Nanobody substitutions against an HTH merR-type domain

The target is an HTH merR-type domain-containing protein from the Parcubacteria group.

Target sequence: MKNKNKKYTAGLRILSAKEAKAQKLVKIGEIAQEYRILPSTINFYTREGLLPEDARSIGGYRLYDRDRALAVLKKIEHLQRAKRCTIEEIKKML

Starting nanobody (numbered sequentially, not by an antibody scheme): QVQLQESGGGLVQAGGSLRLSCAASGSTLSIDIMGWYRQAPGKLRELVAAILDIARTFYADSVKGRFTISRDNAKNTVYLQMNSLKAEDTAVYYCNAVMVDSDDLEDYWGQGTQVTVSS

The predicted pose of the binder on its target:
Amino acid sequence: MKNKNKKYTAGLRILSAKEAKAQKLVKIGEIAQEYRILPSTINFYTREGLLPEDARSIGGYRLYDRDRALAVLKKIEHLQRAKRCTIEEIKKML
Amino acid sequence: QVQLQESGGGLVQAGGSLRLSCAASGSTLSIDIMGWYRQAPGKLRELVAAILDIARTFYADSVKGRFTISRDNAKNTVYLQMNSLKAEDTAVYYCNAVMVDSDDLEDYWGQGTQVTVSS
């Protein structure tokens, strides 16, 4: 087991595959497949601050809590489709 | 490999309009998201608008109601219609393209086009 966790001044941990599985963290591809959207959409939401990642894998891939990510995605799509909110407005409502 | 070329920038009077274009070339089959960012001197780059599909567009507060992003997928081109321009819209505008991927996506950037709004 990796012993040293990155101290989280940016809030980002680096996890092995085993650690990620134990914490129910998944890569973008799994979320994209389950929610039936493109991985690029999830990456864009993370880059723009709507869907923060929970950790990084050793290989540098973004990791997310699956249930939290799906819930946030539903909120984003509702706000965008129903209200045409700006990025800043959506951030305030999440 | 994707290359992005912006055009349509220039000098315009306050209250005027400009239309920016960004044409993508190269391996464009998997471009998913296109957008516009801008950077004024001494400021951080900020999102102006992004388009994922016709029903999913995002705008910054500062441009909502004045700017419209649109996309012609057959031409791999994104547009930014900028109306009611203000001095604070003066910046270099950069086109951005995000490619489809199953894990992490790399994106591509244009060289930028200057927009200058005079009073």

All structures and outcomes here are computed predictions, with nothing measured at the bench.

Trial 1 is F58H/S102M. In the binder's CDR2, Phe58 lies against target Phe44, Tyr45, Gln80, Ile87 and Ile90, while CDR3 Ser102 grazes target Pro39. Predicted binding is greatly reduced, and the starting design remains the current lead. No reliable complex emerges. Polar histidine may suit this mostly hydrophobic patch poorly, though Met102 could also contribute.

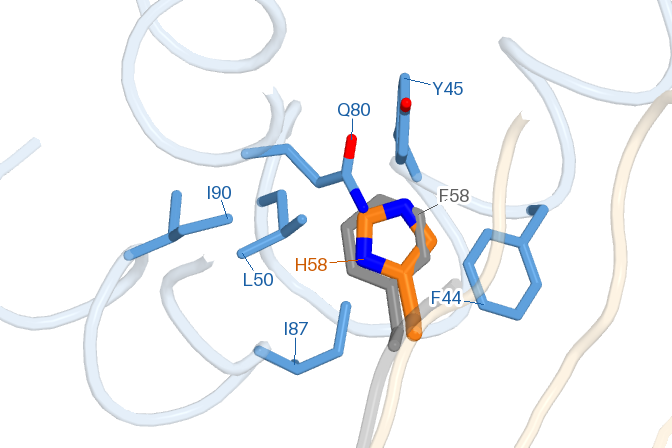
F58H, with the old side chain gray, the new one orange, and target residues including Phe44, Tyr45 and Ile87 blue. The close-ups each come from a single predicted structure, whose polar contacts are dashed; the description keeps to bonds found in a majority of the models.

Trial 2, A50M/A55T, changes two CDR2 alanines. Ala50 rests on target Phe44, and Ala55 only brushes target Gln80. The variant comes out behind in the prediction and is dropped. Its placement on the target is uncertain, but one possibility is that methionine needs more room than Phe44 leaves.

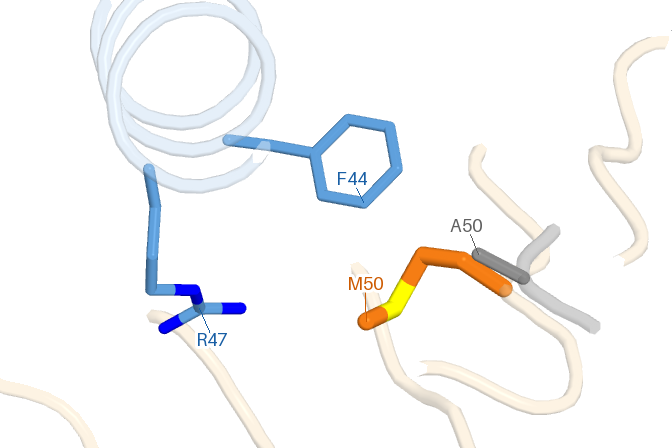
A50M beside target Phe44 and Arg47.

Trial 3 makes L52S/Y59F in CDR2. Leu52 covers target Thr41 and Phe44, and Tyr59 forms a backbone-to-backbone hydrogen bond with target Ile87. Predicted affinity is much lower, so the current lead stays. The binding mode is unresolved. Phenylalanine can make the same backbone bond, so suspicion falls on serine, which removes nonpolar surface.

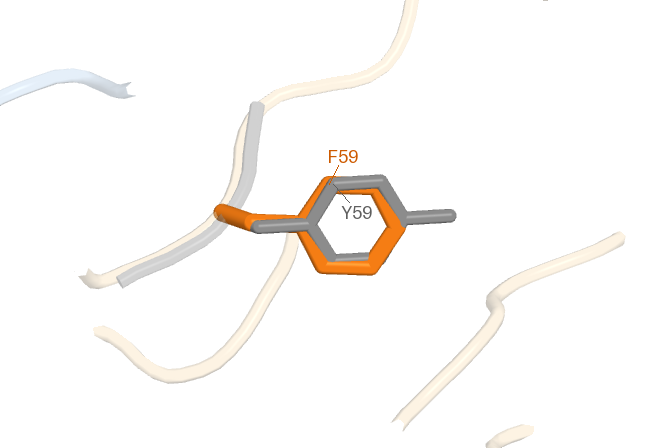
Y59F, with no target residue near enough to draw.

In trial 4, T28I/D101S, CDR1 Thr28 has no persistent contact, and CDR3 Asp101 skims target Pro39 and Ser40. Predicted binding is essentially unchanged, and neither substitution is kept. Neither new residue holds on to the target, which suggests that both positions are peripheral.

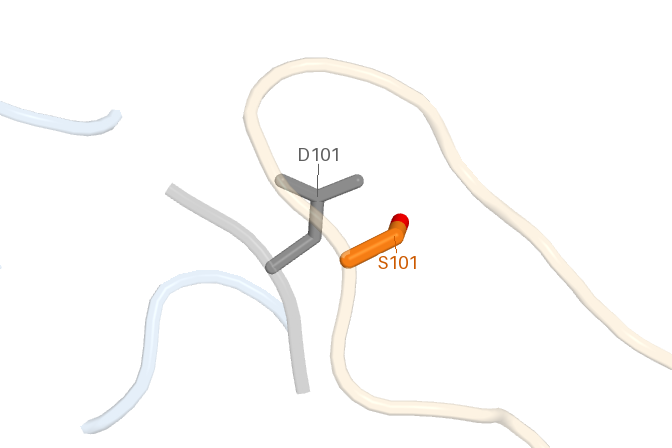
D101S, with no target residue within drawing range.

Trial 5 is D32Y/L105K. CDR1 Asp32 sits against target Leu38 and Ser40 and hydrogen-bonds to the serine, while CDR3 Leu105 lightly touches target Asn43. The pair is computed to be strongly unfavorable and is discarded. There is no dependable structure to inspect. Tyrosine may be too bulky for the aspartate's site, and lysine may be unwelcome on a target rich in basic residues.

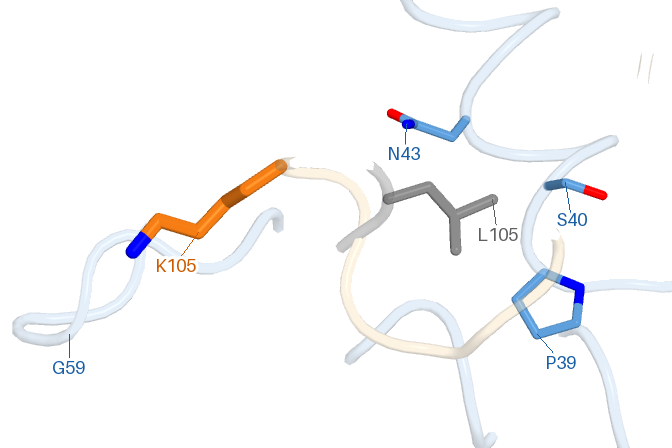
L105K, laid onto the earlier design's pose, near target Pro39, Ser40 and Asn43.

Trial 6, F58I/D107T, replaces binder Phe58 on its hydrophobic patch and CDR3 Asp107, which forms a salt bridge with target Arg47. The prediction comes out about level, and the current lead is retained. Ile58 keeps target Phe44 and Ile87, while Thr107 hardly reaches Arg47. Binder Leu52 gains target Tyr45, and framework Asp61 settles against target Thr86. Neither the ring nor the salt bridge appears essential, although gains may be masking losses.

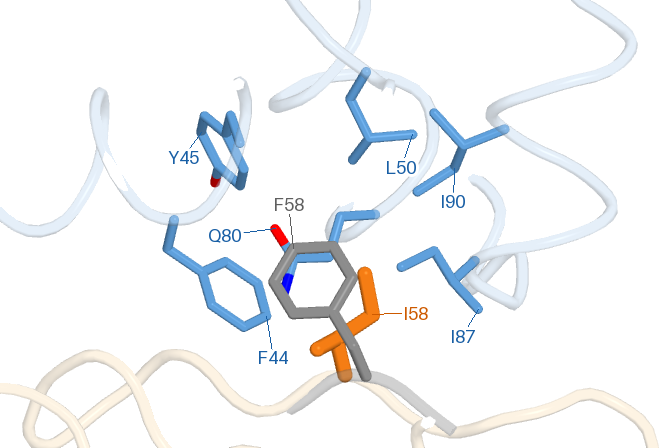
F58I among target Phe44, Tyr45, Gln80 and Ile87.

Trial 7 is F58M/D103Y, changing the same binder phenylalanine along with CDR3 Asp103, which lies against target Tyr61. Predicted binding is improved, and this becomes the current lead. Met58 contacts target Gln80 and Ile87, and Tyr103 contacts target Gly29 and Pro39. Binder Leu52 trades target Phe44 for Tyr45, to which binder Arg56 now hydrogen-bonds, while binder Ile33 loses target Ser40. Flexible methionine may let CDR2 settle better, but the gain belongs to the pair.

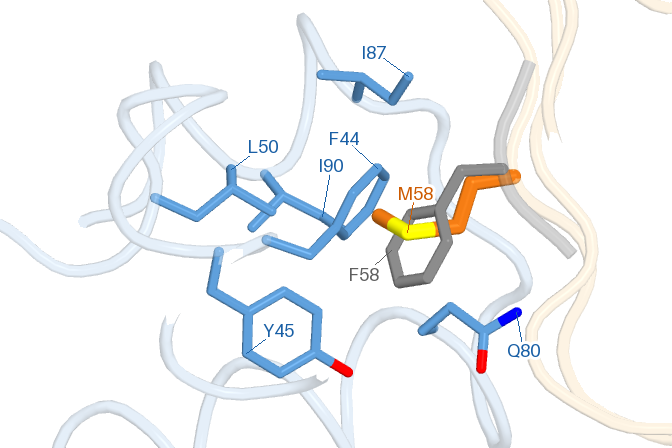
F58M with target Phe44, Tyr45, Gln80 and Ile87.

Trial 8 makes S102L/L105Y in CDR3. In the current lead, the Ser102 backbone hydrogen-bonds to target Asn43, and Leu105 lies against target Asn43 and Arg47. Predicted affinity is lower, and the pair is set aside. Leu102 has no stable contact, and Tyr105 keeps only Asn43. Binder Tyr103 loses its packing and binder Arg56 its bond to target Tyr45. The larger side chains probably displace the loop.

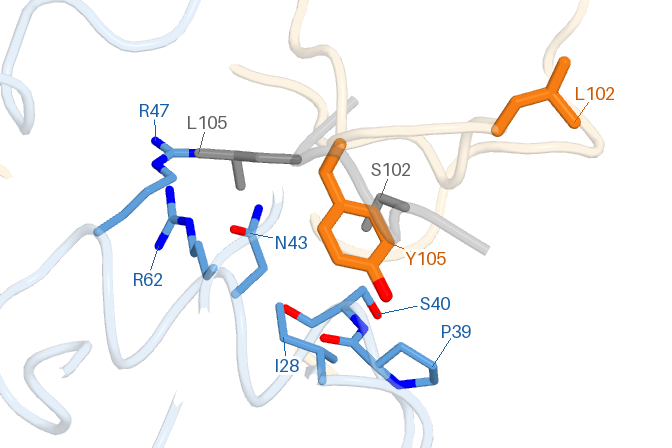
L105Y and S102L near target Pro39, Asn43 and Arg47.

Trial 9, D32P/D104G, replaces binder Asp32, the partner of target Leu38 and Ser40, and CDR3 Asp104, which rests on target Tyr61. It falls behind the current lead in the prediction and is not kept. Pro32 cannot make the Ser40 hydrogen bond, and Gly104 just grazes target Ile28 and Asn43. Binder Ile33 and Leu52 gain packing, but CDR3 loses contacts with target Gly29, Leu38 and Asn43. Both loops seem to give up useful anchoring.

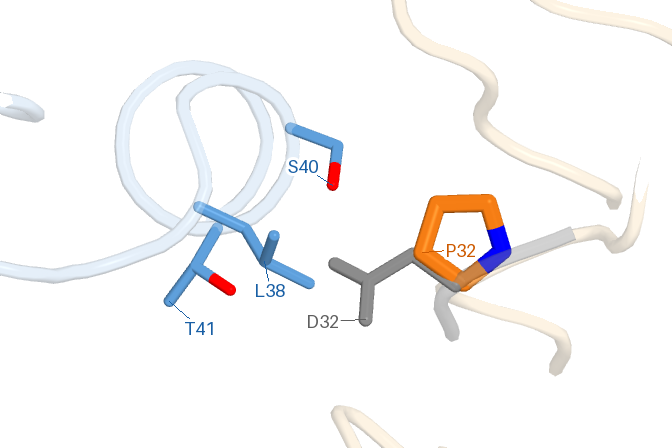
D32P beside target Leu38, Ser40 and Thr41.

Trial 10 is L52F/V98M. Binder Leu52 now touches target Tyr45, and CDR3 Val98 touches target Ser40. Predicted affinity is higher, and both substitutions enter the current lead. Phe52 spans target Phe44 and Tyr45, while Met98 reaches across target Ser40, Asn43, Phe44 and Arg47. Binder Ile33 regains Ser40, although binder Tyr103 loses its contacts. Fuller nonpolar coverage of this helix is the likely benefit, with each substitution's share unknown.

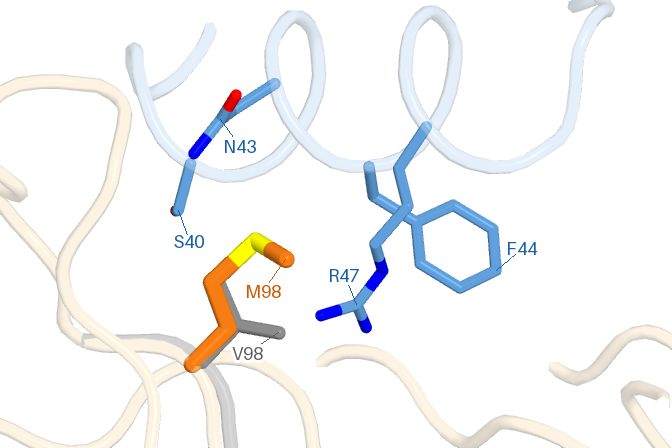
V98M with target Ser40, Asn43, Phe44 and Arg47.

Trial 11, D32Y/Y59R, revisits binder Asp32 at target Leu38 and Ser40, and binder Tyr59, backbone-bonded to target Ile87. Predicted binding is sharply reduced, leaving the current lead in place. Tyr32 makes no lasting contact, while Arg59 preserves the backbone bond. Binder Ile33 and Thr57 gain contacts, but framework Lys64 loses its hydrogen bond to the backbone of target Arg84. Losing the Asp32 contacts is a plausible cause, though arginine may add to the cost.

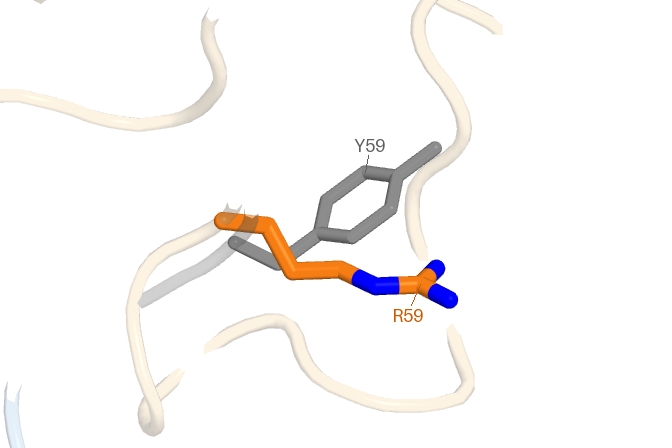
Y59R, with no target residue close enough to show.

Trial 12 is Y59F/D104E. Binder Tyr59 bonds to target Ile87 through its backbone, and binder Asp104 now only brushes target Ile28, Asn43, Tyr61 and Arg62. Predicted affinity is about the same, and the pair is not adopted. Phe59 keeps the bond, and Glu104 stays loosely near Asn43 and Tyr61. The hydroxyl at binder position 59 looks dispensable, which points further to L52S in trial 3.

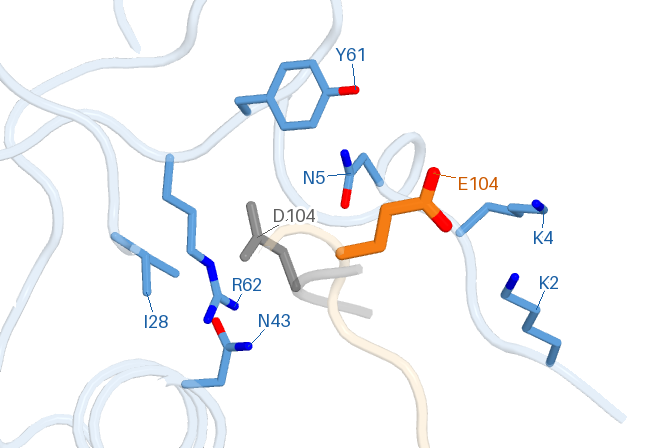
D104E near target Ile28, Asn43, Tyr61 and Arg62.

Trial 13, Y103G/D104E, pairs that glutamate substitution with replacement of binder Tyr103, which has no persistent contact at this stage. The variant comes out ahead in the prediction and becomes the current lead. Gly103 also stays clear of the target, but Glu104 hydrogen-bonds to target Tyr61. Binder Leu105 gains target Pro39 and Ser40, while binder Val100 leaves target Leu38. Since D104E brought no gain alongside Y59F, glycine may supply the flexibility that lets glutamate reach its partner.

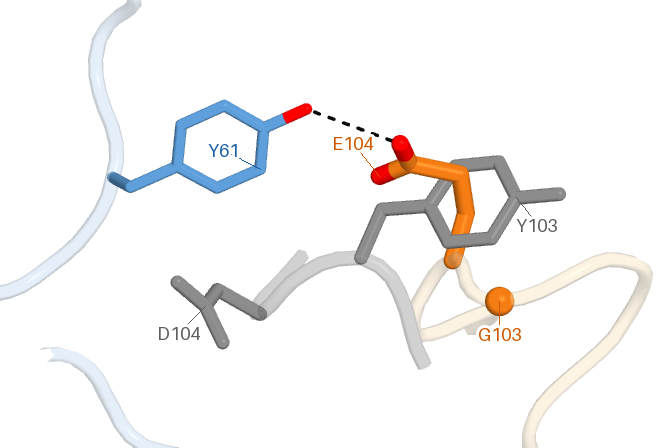
D104E and Y103G near target Tyr61, with the old binder laid onto the new pose.

Trial 14 makes D32T/M98D. Binder Asp32 holds target Leu38 and Ser40, and binder Met98 covers target Ser40, Asn43 and Phe44. The change is computed to be highly unfavorable and is not carried forward. Thr32 retains Leu38 and the Ser40 hydrogen bond, while Asp98 exchanges its packing for a salt bridge with target Arg47. That bridge probably cannot repay the lost nonpolar contact and the cost of partly burying a charge, though threonine is not cleared.

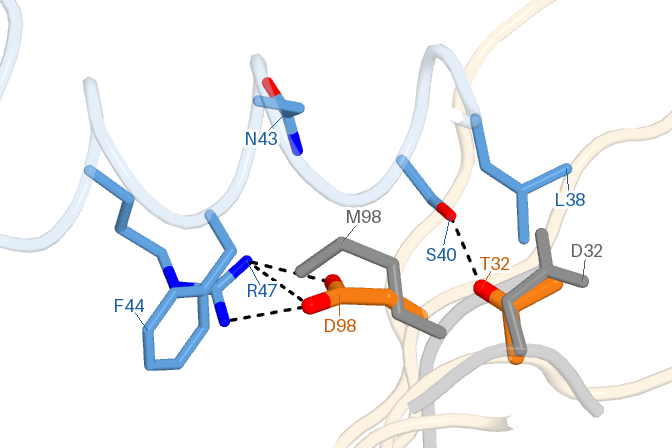
M98D and D32T with target Leu38, Ser40, Phe44 and Arg47.

Trial 15 is Y59S/D107Y, replacing binder Tyr59, backbone-bonded to target Ile87, and binder Asp107, paired with target Arg47. Predicted affinity is far lower, so the current lead stands. Ser59 keeps the backbone bond, and Tyr107 scarcely meets Arg47. The contacts do not explain so large a drop, because trial 6 tolerated losing this salt bridge. The ring at position 59 may support the binder's own structure, or Tyr107 may fit badly.

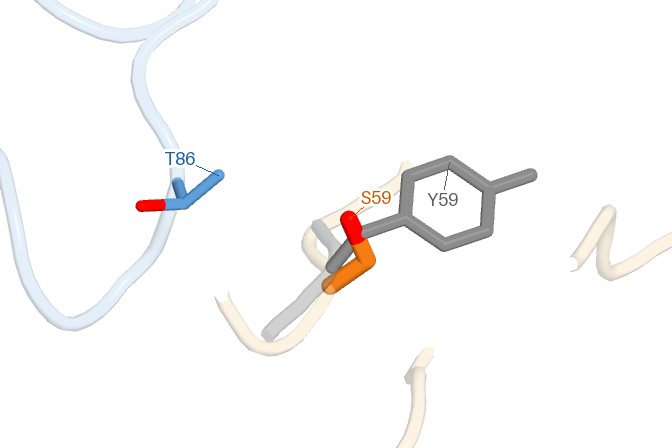
Y59S beside target Thr86.

In trial 16, M58F/M98H, binder Met58 starts against target Leu50, Gln80 and Ile87, and binder Met98 against target Ser40, Asn43 and Phe44. Predicted binding is reduced, and both methionines stay. Phe58 recovers its original broad contacts. His98 hydrogen-bonds to Asn43 but gives up Phe44. Binder Ile33, Phe52 and Asp61 lose packing on target Ser40, Tyr45 and Thr86, respectively. Rigid rings may fit less well here among their neighbors.

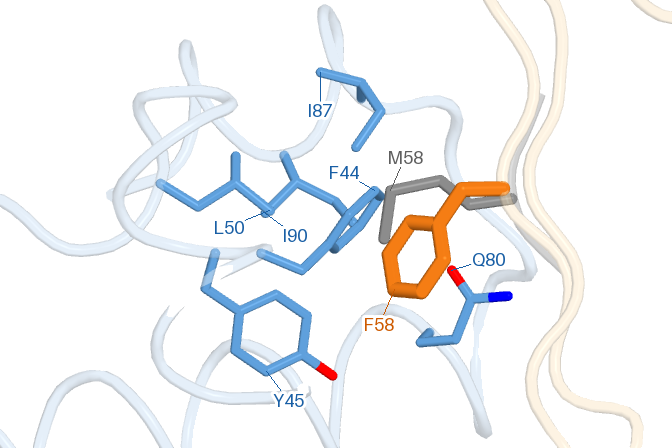
M58F among target Phe44, Tyr45, Leu50, Gln80 and Ile87.

Trial 17 is F52Y/T57F in CDR2. Phe52 lies against target Thr41, Phe44 and Tyr45, and Thr57 is at the edge of target Gln80. The pair comes out behind in the prediction and is dropped. Tyr52 keeps the packing and adds hydrogen bonds to Tyr45 and Gln80, and the Phe57 backbone also bonds to Gln80. Binder Met58 shifts from target Leu50 to Ile90. These contacts offer no clear explanation, although stripping water from the new hydroxyl could be costly.

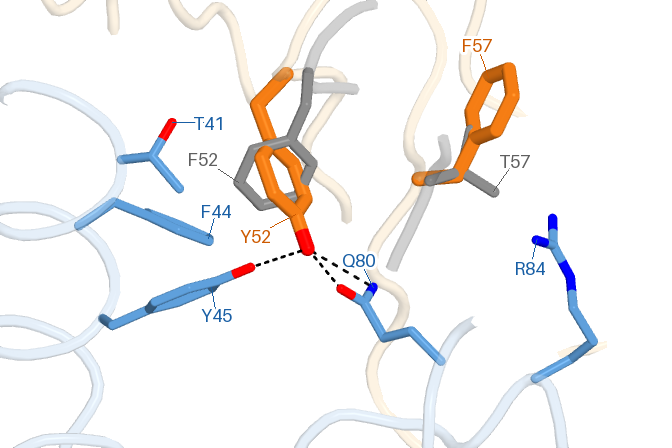
F52Y and T57F near target Thr41, Phe44, Tyr45 and Gln80.

The best design overall comes from trial 13 and carries L52F/F58M/V98M/D103G/D104E relative to the start. Its predicted binding is greatly improved, and its interface is modelled with confidence.

Final sequence: QVQLQESGGGLVQAGGSLRLSCAASGSTLSIDIMGWYRQAPGKLRELVAAIFDIARTMYADSVKGRFTISRDNAKNTVYLQMNSLKAEDTAVYYCNAMMVDSGELEDYWGQGTQVTVSS

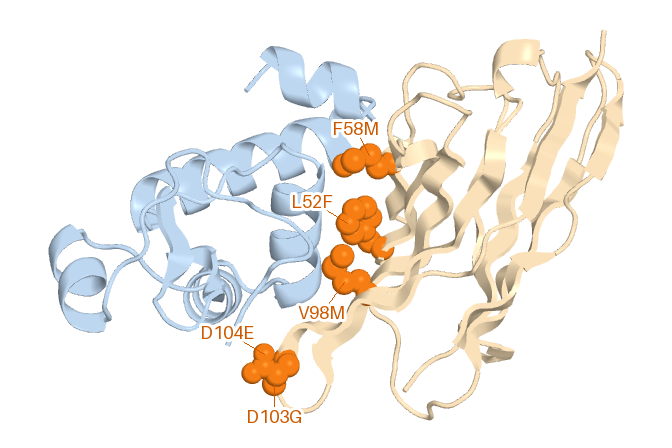
The final complex, with the target pale blue, the binder pale orange and side chains that differ from the start as orange spheres.

The predictions favor nonpolar coverage of the target helix around Phe44 and Tyr45 and of the neighboring Ile87 patch. On the binder, that means phenylalanine at 52 and flexible methionines at 58 and 98, supported by Ile33, Leu47 and a small Ala50. Polar or charged replacements at 52, 58 and 98 appear only in variants with lower predicted affinity, even when they add hydrogen bonds or a salt bridge.

Around this core, the predictions favor keeping binder Asp32 against target Ser40, and an aromatic residue at binder position 59, whose backbone pairs with target Ile87. Binder Tyr37, Asn96 and Asp107 provide polar partners for target Arg47, while binder Asp61 and Lys64 meet target Thr86, though of these only Asp107 is varied. In CDR3, Gly103 with Glu104 is favored for reaching target Tyr61, and Leu105 for covering target Pro39, Ser40 and Asn43. Extra bulk at binder positions 32, 50, 57, 102, 105 and 107 looks best avoided. Because every trial changes a pair of residues, these preferences for individual positions remain inferences.